The binder, a nanobody, covered a largely hydrophobic surface of the bacterial ribosomal silencing factor RsfS, where strands, helices and loops brought aromatic and aliphatic side chains together among a few charged ones.

Target sequence: MIAEKPLAEQDEKKIFLIKDLLEDKKAENIVILDLREISSVTDTMVVASGHSDRHVQAVSEFLLQEMKKHGFYPLGSEGLQGGRWALLDYGEIVVHVFYDEVRQHYDLEGVWRDAPVIFDGRGTENNYSVTE

Starting nanobody: QVQLVESGGGLVQPRGSLRLSCAASGFTSSILLESWYRQAPGKEREMVSTILVVFGLTNYSDSVKGRFTISRDNAKNTVYLHMNSLKPEDTAVYYCNAFTPTGEPWGQGTQVTVSS

This is the structural model for those sequences.
């Protein structure tokens, strides 16, 4: 089920920048989740996949560098070298980039199934998907 | 390295309840998610429940949905599996697992036996 509240203007700009950068590096199955009524830690979770450990590394490093050029610095980052799960914490927005096999193995789609969806790029070869 | 220690297993009557604990210790790293798996004799290990640690989002296998609840005490770095309405087919060794940026450690397992 998708229910959307208006995003703050600053958050919306940052979210769409992240989405565009992920698409530029051909990250797969991008989904953006609204956590504002679920979590007190962050407002938005951005999830994407890479098809290999090197792809995950490249996507996450590119995102980190390009966000800095736009003046956005993470509060923390983890896992960028490992290529299985990279975490970029921008405070109100947290970005996860997974090796696709890890995402499937842990059934991560089931974990966030009930979170409201801001953008859903899952399940298509053209990186755009409507509702599940 | 994160180390995981399960506890709380035992012998319980059908339709009874039990709470498993999985305490995380060792070198501090972010834990993205923690999972409970189980393995009955002669069967493959299967996922029971998963929790996304920071956000509290949860998932359950169909066989336990509505009967088991996963939760986490972040201050104690401990995840719990609250098992209700237990059935003989829930008999298994239960393992906890964590997914971290540097590894995916497993606990040693705790036995749950449901018998009449």
């Amino acid at each position: 089920m998708i229910a959307e509240k208006p995003l703050a203007e600053q958050d919306e700009k940052k979210i769409f920048l992240i989405k565009d950068l992920l698409e530029d590096k051909k990250a797969e199955n991008i989904v953006i989740l609204d956590l504002r009524e679920i979590s007190s830690v962050t407002d938005t979770m951005v999830v994407a996949s890479g098809h290999s450990d090197r792809h995950v590394q490249a996507v996450s490093e590119f995102l980190l560098q390009e966000m800095k050029k736009h003046g956005f610095y993470p509060l923390g980052s983890e896992g960028l070298q490992g290529g299985r799960w990279a975490l970029l914490d921008y405070g109100e927005i947290v970005v996860h980039v997974f090796y696709d096999e890890v995402r499937q193995h842990y059934d991560l789609e089931g974990v966030w199934r009930d979170a409201p969806v801001i953008f859903d790029g899952r399940g298509t070869e053209n990186n755009y998907s409507v509702t599940e | 390295q994160v180390q995981l220690v399960e506890s709380g297993g035992g012998l319980v009557q059908p339709r009874g309840s039990l709470r498993l604990s999985c305490a995380a210790s060792g070198f501090t790293s972010s834990i993205l998610l923690e999972s409970w798996y189980r393995q009955a004799p002669g069967k493959e290990r299967e996922m029971v429940s998963t929790i996304l640690v920071v956000f509290g989002l949860t998932n359950y296998s169909d066989s336990v949905k509505g009967r088991f609840t996963i939760s986490r005490d972040n201050a104690k770095n401990t995840v719990y599996l609250h098992m209700n309405s237990l059935k003989p087919e829930d008999t298994a060794v239960y393992y906890c697992n964590a997914f971290t940026p540097t590894g995916e450690p497993w606990g040693q397992g705790t036995q749950v036996t449901v018998s009449s």

Residues are numbered sequentially along each chain, not by an antibody scheme. At the start, the nanobody's CDR2 loop lay against a patch that included the target's Leu35, Met45 and Val111, while CDR1 and CDR3 shared the target's Glu78, Trp85 and Tyr106. All structures and binding effects described here were computed, and only experiments could confirm them. Each step was made on the best design so far, the incumbent, and compared with it.

## Step 1: Position 101 in CDR3

Pro101→Leu lowered predicted affinity and was set aside. The proline had rested against the target's Glu78. The leucine variant could not be placed on the target with confidence, so its contacts offered no explanation.

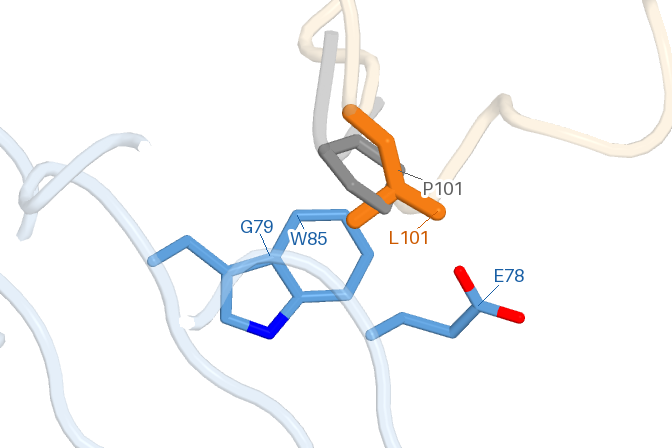
Pro101→Leu beside Glu78, Gly79 and Trp85, with the old side chain in gray, the new one in orange and the target's residues in blue. Each close-up shows one of several predicted models, with close polar atoms joined by dashes; some don't hold up in repeat predictions, and the text doesn't count them.

## Step 2: Position 35 in CDR1

With Ser35→Glu, the nanobody was predicted to bind worse, and serine stayed. Serine had only grazed the target's Tyr106, and the variant gave no reliable binding geometry. A longer, charged side chain may have been costly to accommodate beside the aromatic ring.

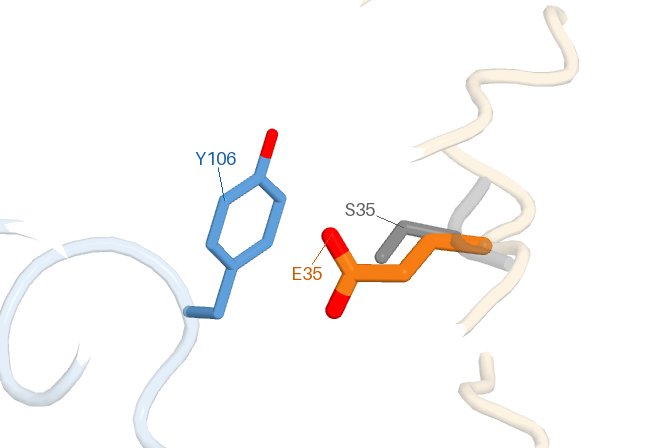
Ser35→Glu beside the target's Tyr106.

## Step 3: Position 59 in CDR2

Asn59→Leu left predicted binding about the same and was not adopted. Asparagine had hydrogen-bonded to the target's Asp107 and touched Gly110 and Val111, whereas leucine kept only the Val111 contact. The hydrogen bond apparently offered little net advantage, as often happens when water competes for the same groups.

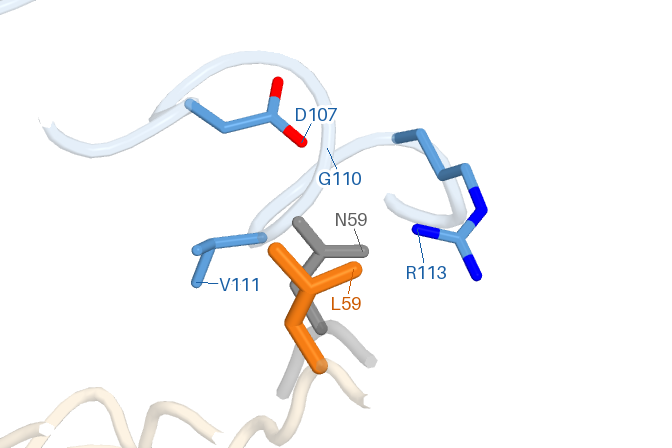
Asn59→Leu with the target's Asp107, Gly110, Val111 and Arg113.

## Step 4: Positions 30 and 52

Ser30→Thr/Leu52→Met improved the modelled interface, and this design became the incumbent. Thr30 preserved serine's hydrogen bond to the target's Glu78, added a backbone hydrogen bond to it, and brought its larger side chain against Trp85 and Leu87. Met52 met the target's Met45 and Val111, as leucine had, while the binder's Leu33 gained contact with the target's Leu108. Because the replacements came together, neither could be credited alone.

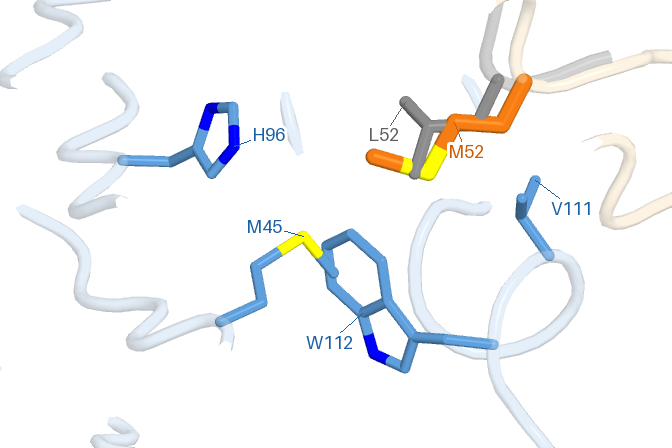
Leu52→Met among the target's Met45, His96, Val111 and Trp112.

## Step 5: Position 99 in CDR3

After Phe99→Tyr, predicted binding was far weaker, and the incumbent stood. Phenylalanine had nestled among the target's Trp85, Phe98, Val102 and Tyr106. No dependable arrangement emerged for the variant, but this hydrophobic cluster plausibly lacked either room or a hydrogen-bond partner for the added hydroxyl.

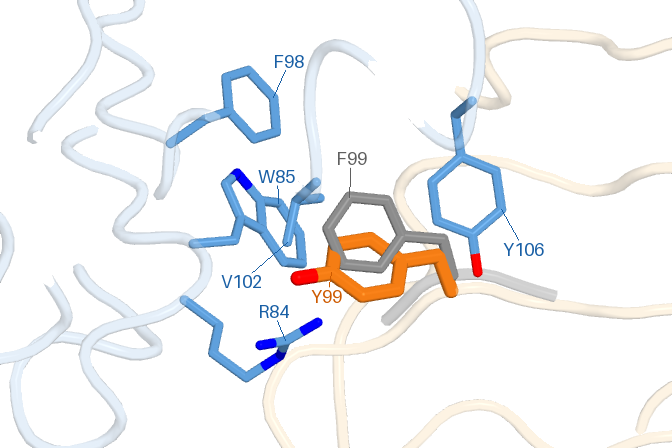
Phe99→Tyr with the target's Trp85, Phe98, Val102 and Tyr106.

## Step 6: Position 55 in CDR2

Phe55→Tyr raised predicted affinity and was carried forward. The ring stayed against the target's Leu35, Thr42 and Met45, left Ser39, and now both touched and hydrogen-bonded to His96. The binder's Met52 also reached His96. Meanwhile, Thr30 lost its backbone bond to the target's Glu78 and its contact with Leu87, and the binder's Phe99 parted from the target's Phe98. The hydroxyl probably paid for these losses by finding a polar partner while the ring kept its hydrophobic seat.

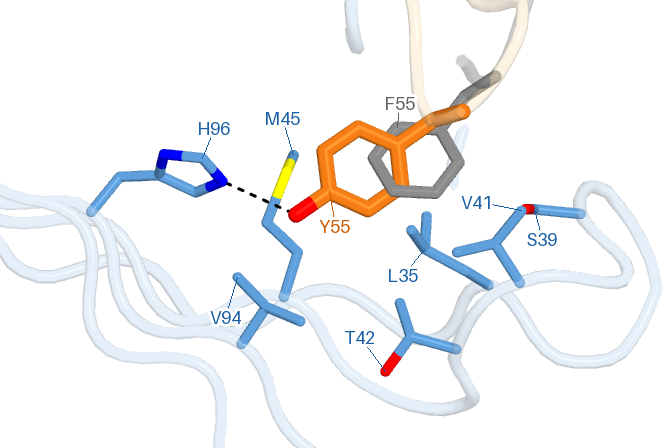
Phe55→Tyr with the target's Leu35, Thr42, Met45 and His96.

## Step 7: Positions 32 and 33

The modelled interface deteriorated with Leu32→Phe/Leu33→Ile, so both leucines remained. Leu32 had touched the target's Trp85 and Phe98, and phenylalanine traded Phe98 for Glu78 and Leu87. Ile33 retained the target's Tyr106 and Leu108 and added Trp85, while the binder's Leu57 lost the target's Val111. The new contacts may have fitted less well than the old, although the responsible replacement could not be singled out.

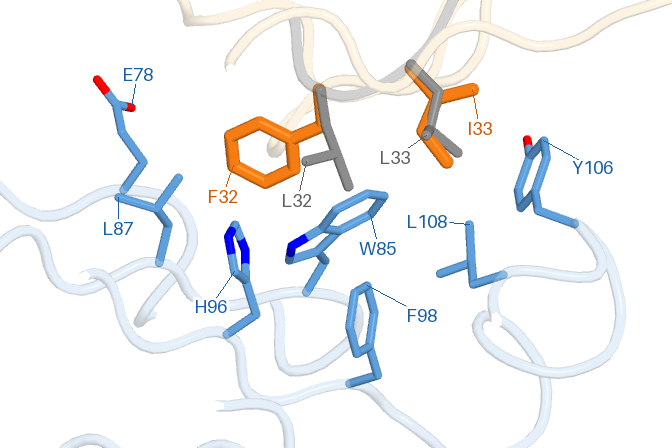
Leu32→Phe/Leu33→Ile with the target's Glu78, Trp85, Leu87, Phe98, Tyr106 and Leu108.

## Step 8: Positions 99 and 104

The Phe99→Gln/Glu104→Tyr variant was predicted to bind far worse and was discarded. Phe99 had sat against the target's Trp85, Val102 and Tyr106, while Glu104 had formed a salt bridge with the target's Arg84 and a hydrogen bond to Tyr106. The variant's position on the target was uncertain. Losing the hydrophobic ring, the complementary charge or both could have accounted for the result.

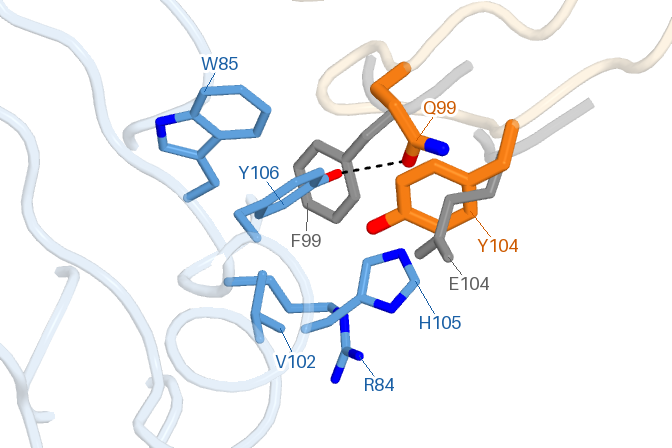
Phe99→Gln/Glu104→Tyr with the target's Arg84, Trp85, Val102 and Tyr106.

## Step 9: Position 102 in CDR3

Thr102→Ser made no appreciable difference to predicted affinity, and threonine was retained. Neither side chain made lasting contact with the target, which was consistent with the removal of a methyl group mattering little.

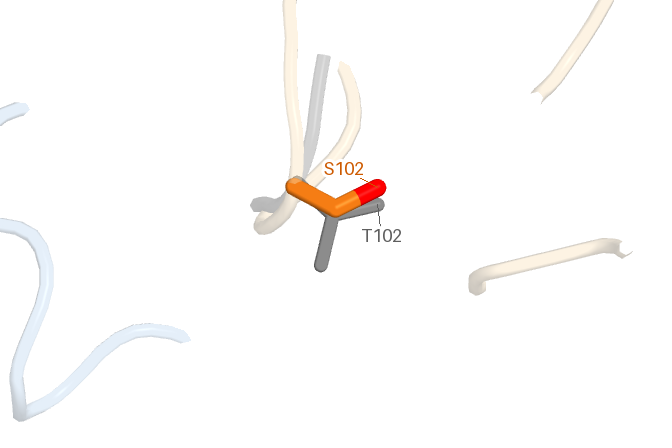
Thr102→Ser, with no target residue near enough to be drawn.

## Step 10: Position 99 again

Predicted affinity was far lower with Phe99→Val, leaving the incumbent in place. Valine still touched the target's Trp85 and Tyr106 but no longer reached Val102. Elsewhere, the binder's Met52 lost the target's His96, and its Lys65 was no longer near the like charge of the target's Arg113. Any relief from repulsion was evidently insufficient. Since valine is also hydrophobic, the result suggested that this site required the ring's size and shape.

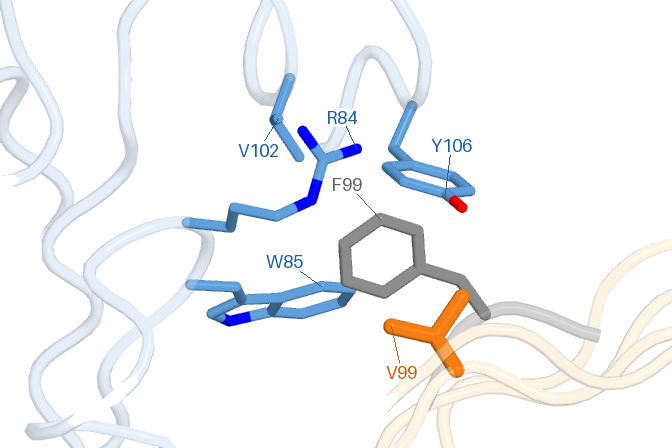
Phe99→Val with the target's Arg84, Trp85, Val102 and Tyr106.

## Step 11: Position 97 in CDR3

With Asn97→Ser, predicted binding was essentially unchanged, and the replacement was not kept. Asparagine had hydrogen-bonded to the target's Tyr106 in the starting design but only brushed it in the incumbent. Serine made no persistent contact, and there had apparently been little to lose.

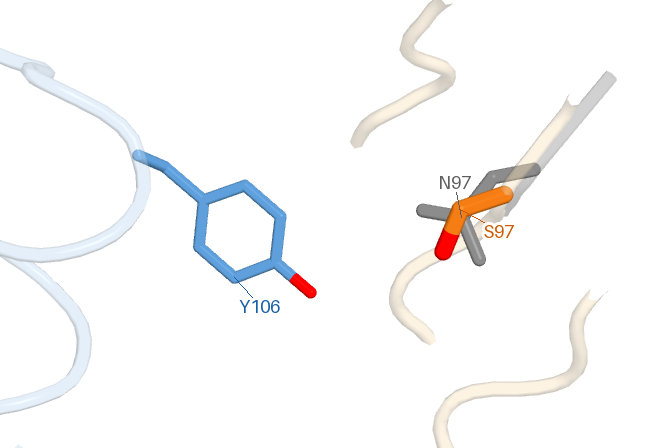
Asn97→Ser near the target's Tyr106.

## Step 12: Position 52 in CDR2

Met52→Ile weakened predicted binding, so methionine stayed. In the incumbent it had spanned the target's Met45, His96, Val111 and Trp112, but isoleucine reached only Val111 and Trp112. The longer, unbranched methionine seemed better able to bridge the strand and helix sides of this patch.

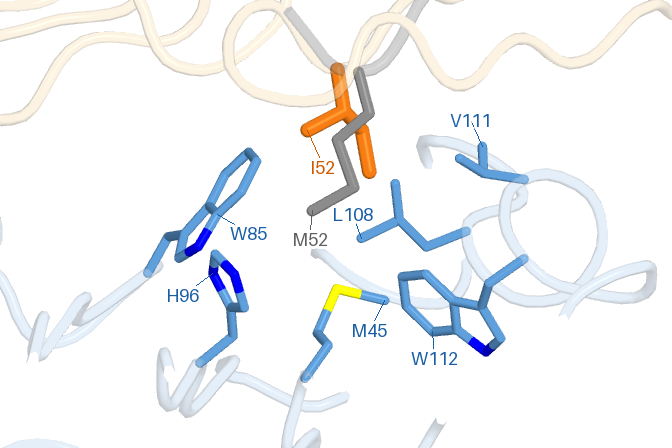
Met52→Ile among the target's Met45, His96, Val111 and Trp112.

## Step 13: Position 101 again

With Pro101→Tyr, the design was predicted to bind better and became the incumbent. Proline had by then been lying against the target's Trp85, whereas tyrosine lay against Glu78 and Gly79. The binder's Glu104 also gained packing against the target's Tyr106, so the benefit may have come partly from the larger side chain and partly from an adjustment of CDR3.

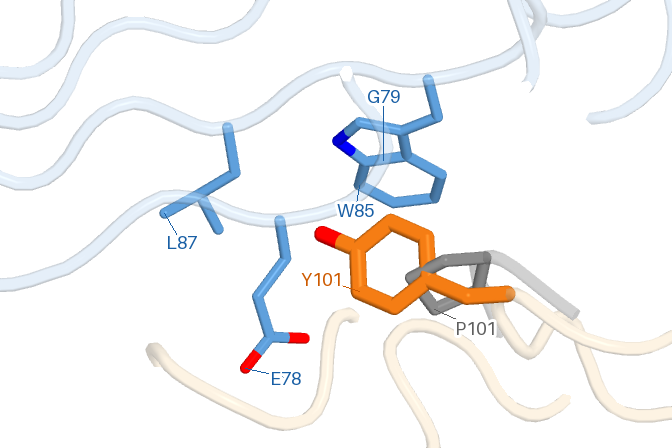
Pro101→Tyr with the target's Glu78, Gly79, Trp85 and Leu87.

## Step 14: The tyrosine at position 101

Tyr101→Leu strengthened predicted binding and was adopted. Leucine kept the contact with the target's Glu78 and exchanged Gly79 for Trp85, whose broad ring was probably a better hydrophobic partner. Leucine had lowered predicted affinity at this same position in step 1. The intervening replacements at binder positions 30, 52 and 55 may have changed how it was accommodated, although the contacts did not show how.

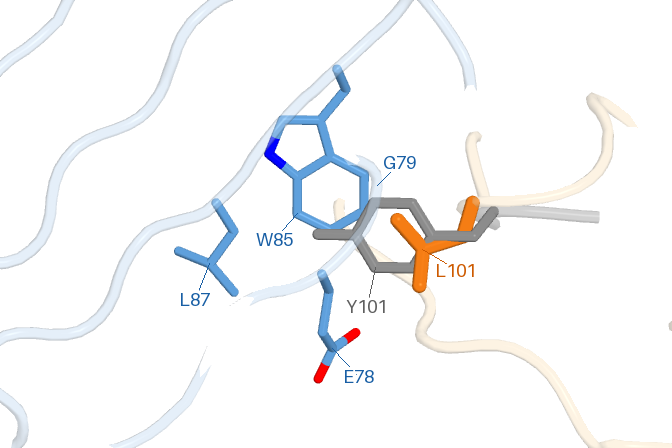
Tyr101→Leu with the target's Glu78, Gly79, Trp85 and Leu87.

## Step 15: Position 35 again

The modelled interface improved with Ser35→Val, which was also retained. Where serine had scarcely reached the target's Tyr106, valine settled against it. Together with the glutamate result in step 2, this suggested a preference for a compact, nonpolar neighbour beside that ring.

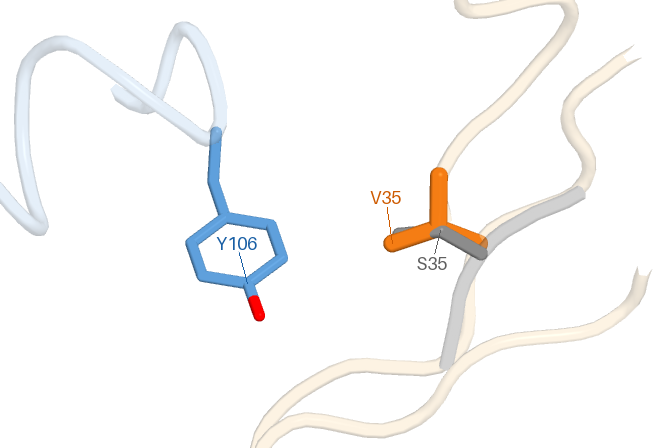
Ser35→Val beside the target's Tyr106.

## The resulting design

The best design overall carried Ser30→Thr/Ser35→Val/Leu52→Met/Phe55→Tyr/Pro101→Leu. It was predicted to bind far better than the starting nanobody, and its interface was modelled with confidence.

Final nanobody: QVQLVESGGGLVQPRGSLRLSCAASGFTSTILLEVWYRQAPGKEREMVSTIMVVYGLTNYSDSVKGRFTISRDNAKNTVYLHMNSLKPEDTAVYYCNAFTLTGEPWGQGTQVTVSS

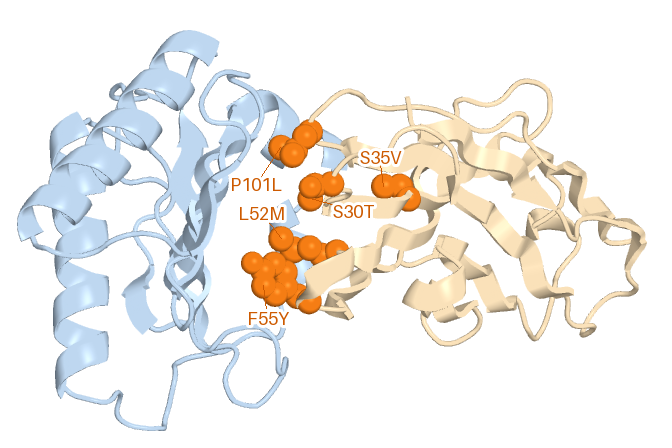
The whole final complex, with the target in pale blue, the binder in pale orange and the side chains that differ from the start as orange spheres.

## What the target asked of a binder

The predictions favored closely fitted hydrophobic side chains around the target's Trp85 and Tyr106. On the binder, that meant phenylalanine at 99, leucines at 32 and 33, valine at 35 and, in the later background, leucine at 101. Around the target's Met45, they favored a long, flexible methionine at binder position 52 and a tyrosine at 55 that could hydrogen-bond to the target's His96. The binder's Thr30 and Glu104 supplied polar links to the target's Glu78 and Arg84, respectively, although neither was tested alone.

Binder positions 59, 97 and 102 tolerated the replacements tried without predicted gain. The predictions argued against glutamate at 35, isoleucine at 52, and the pairing of phenylalanine at 32 with isoleucine at 33. Most strongly, they argued against replacing the phenylalanine at 99 with a smaller or more polar side chain.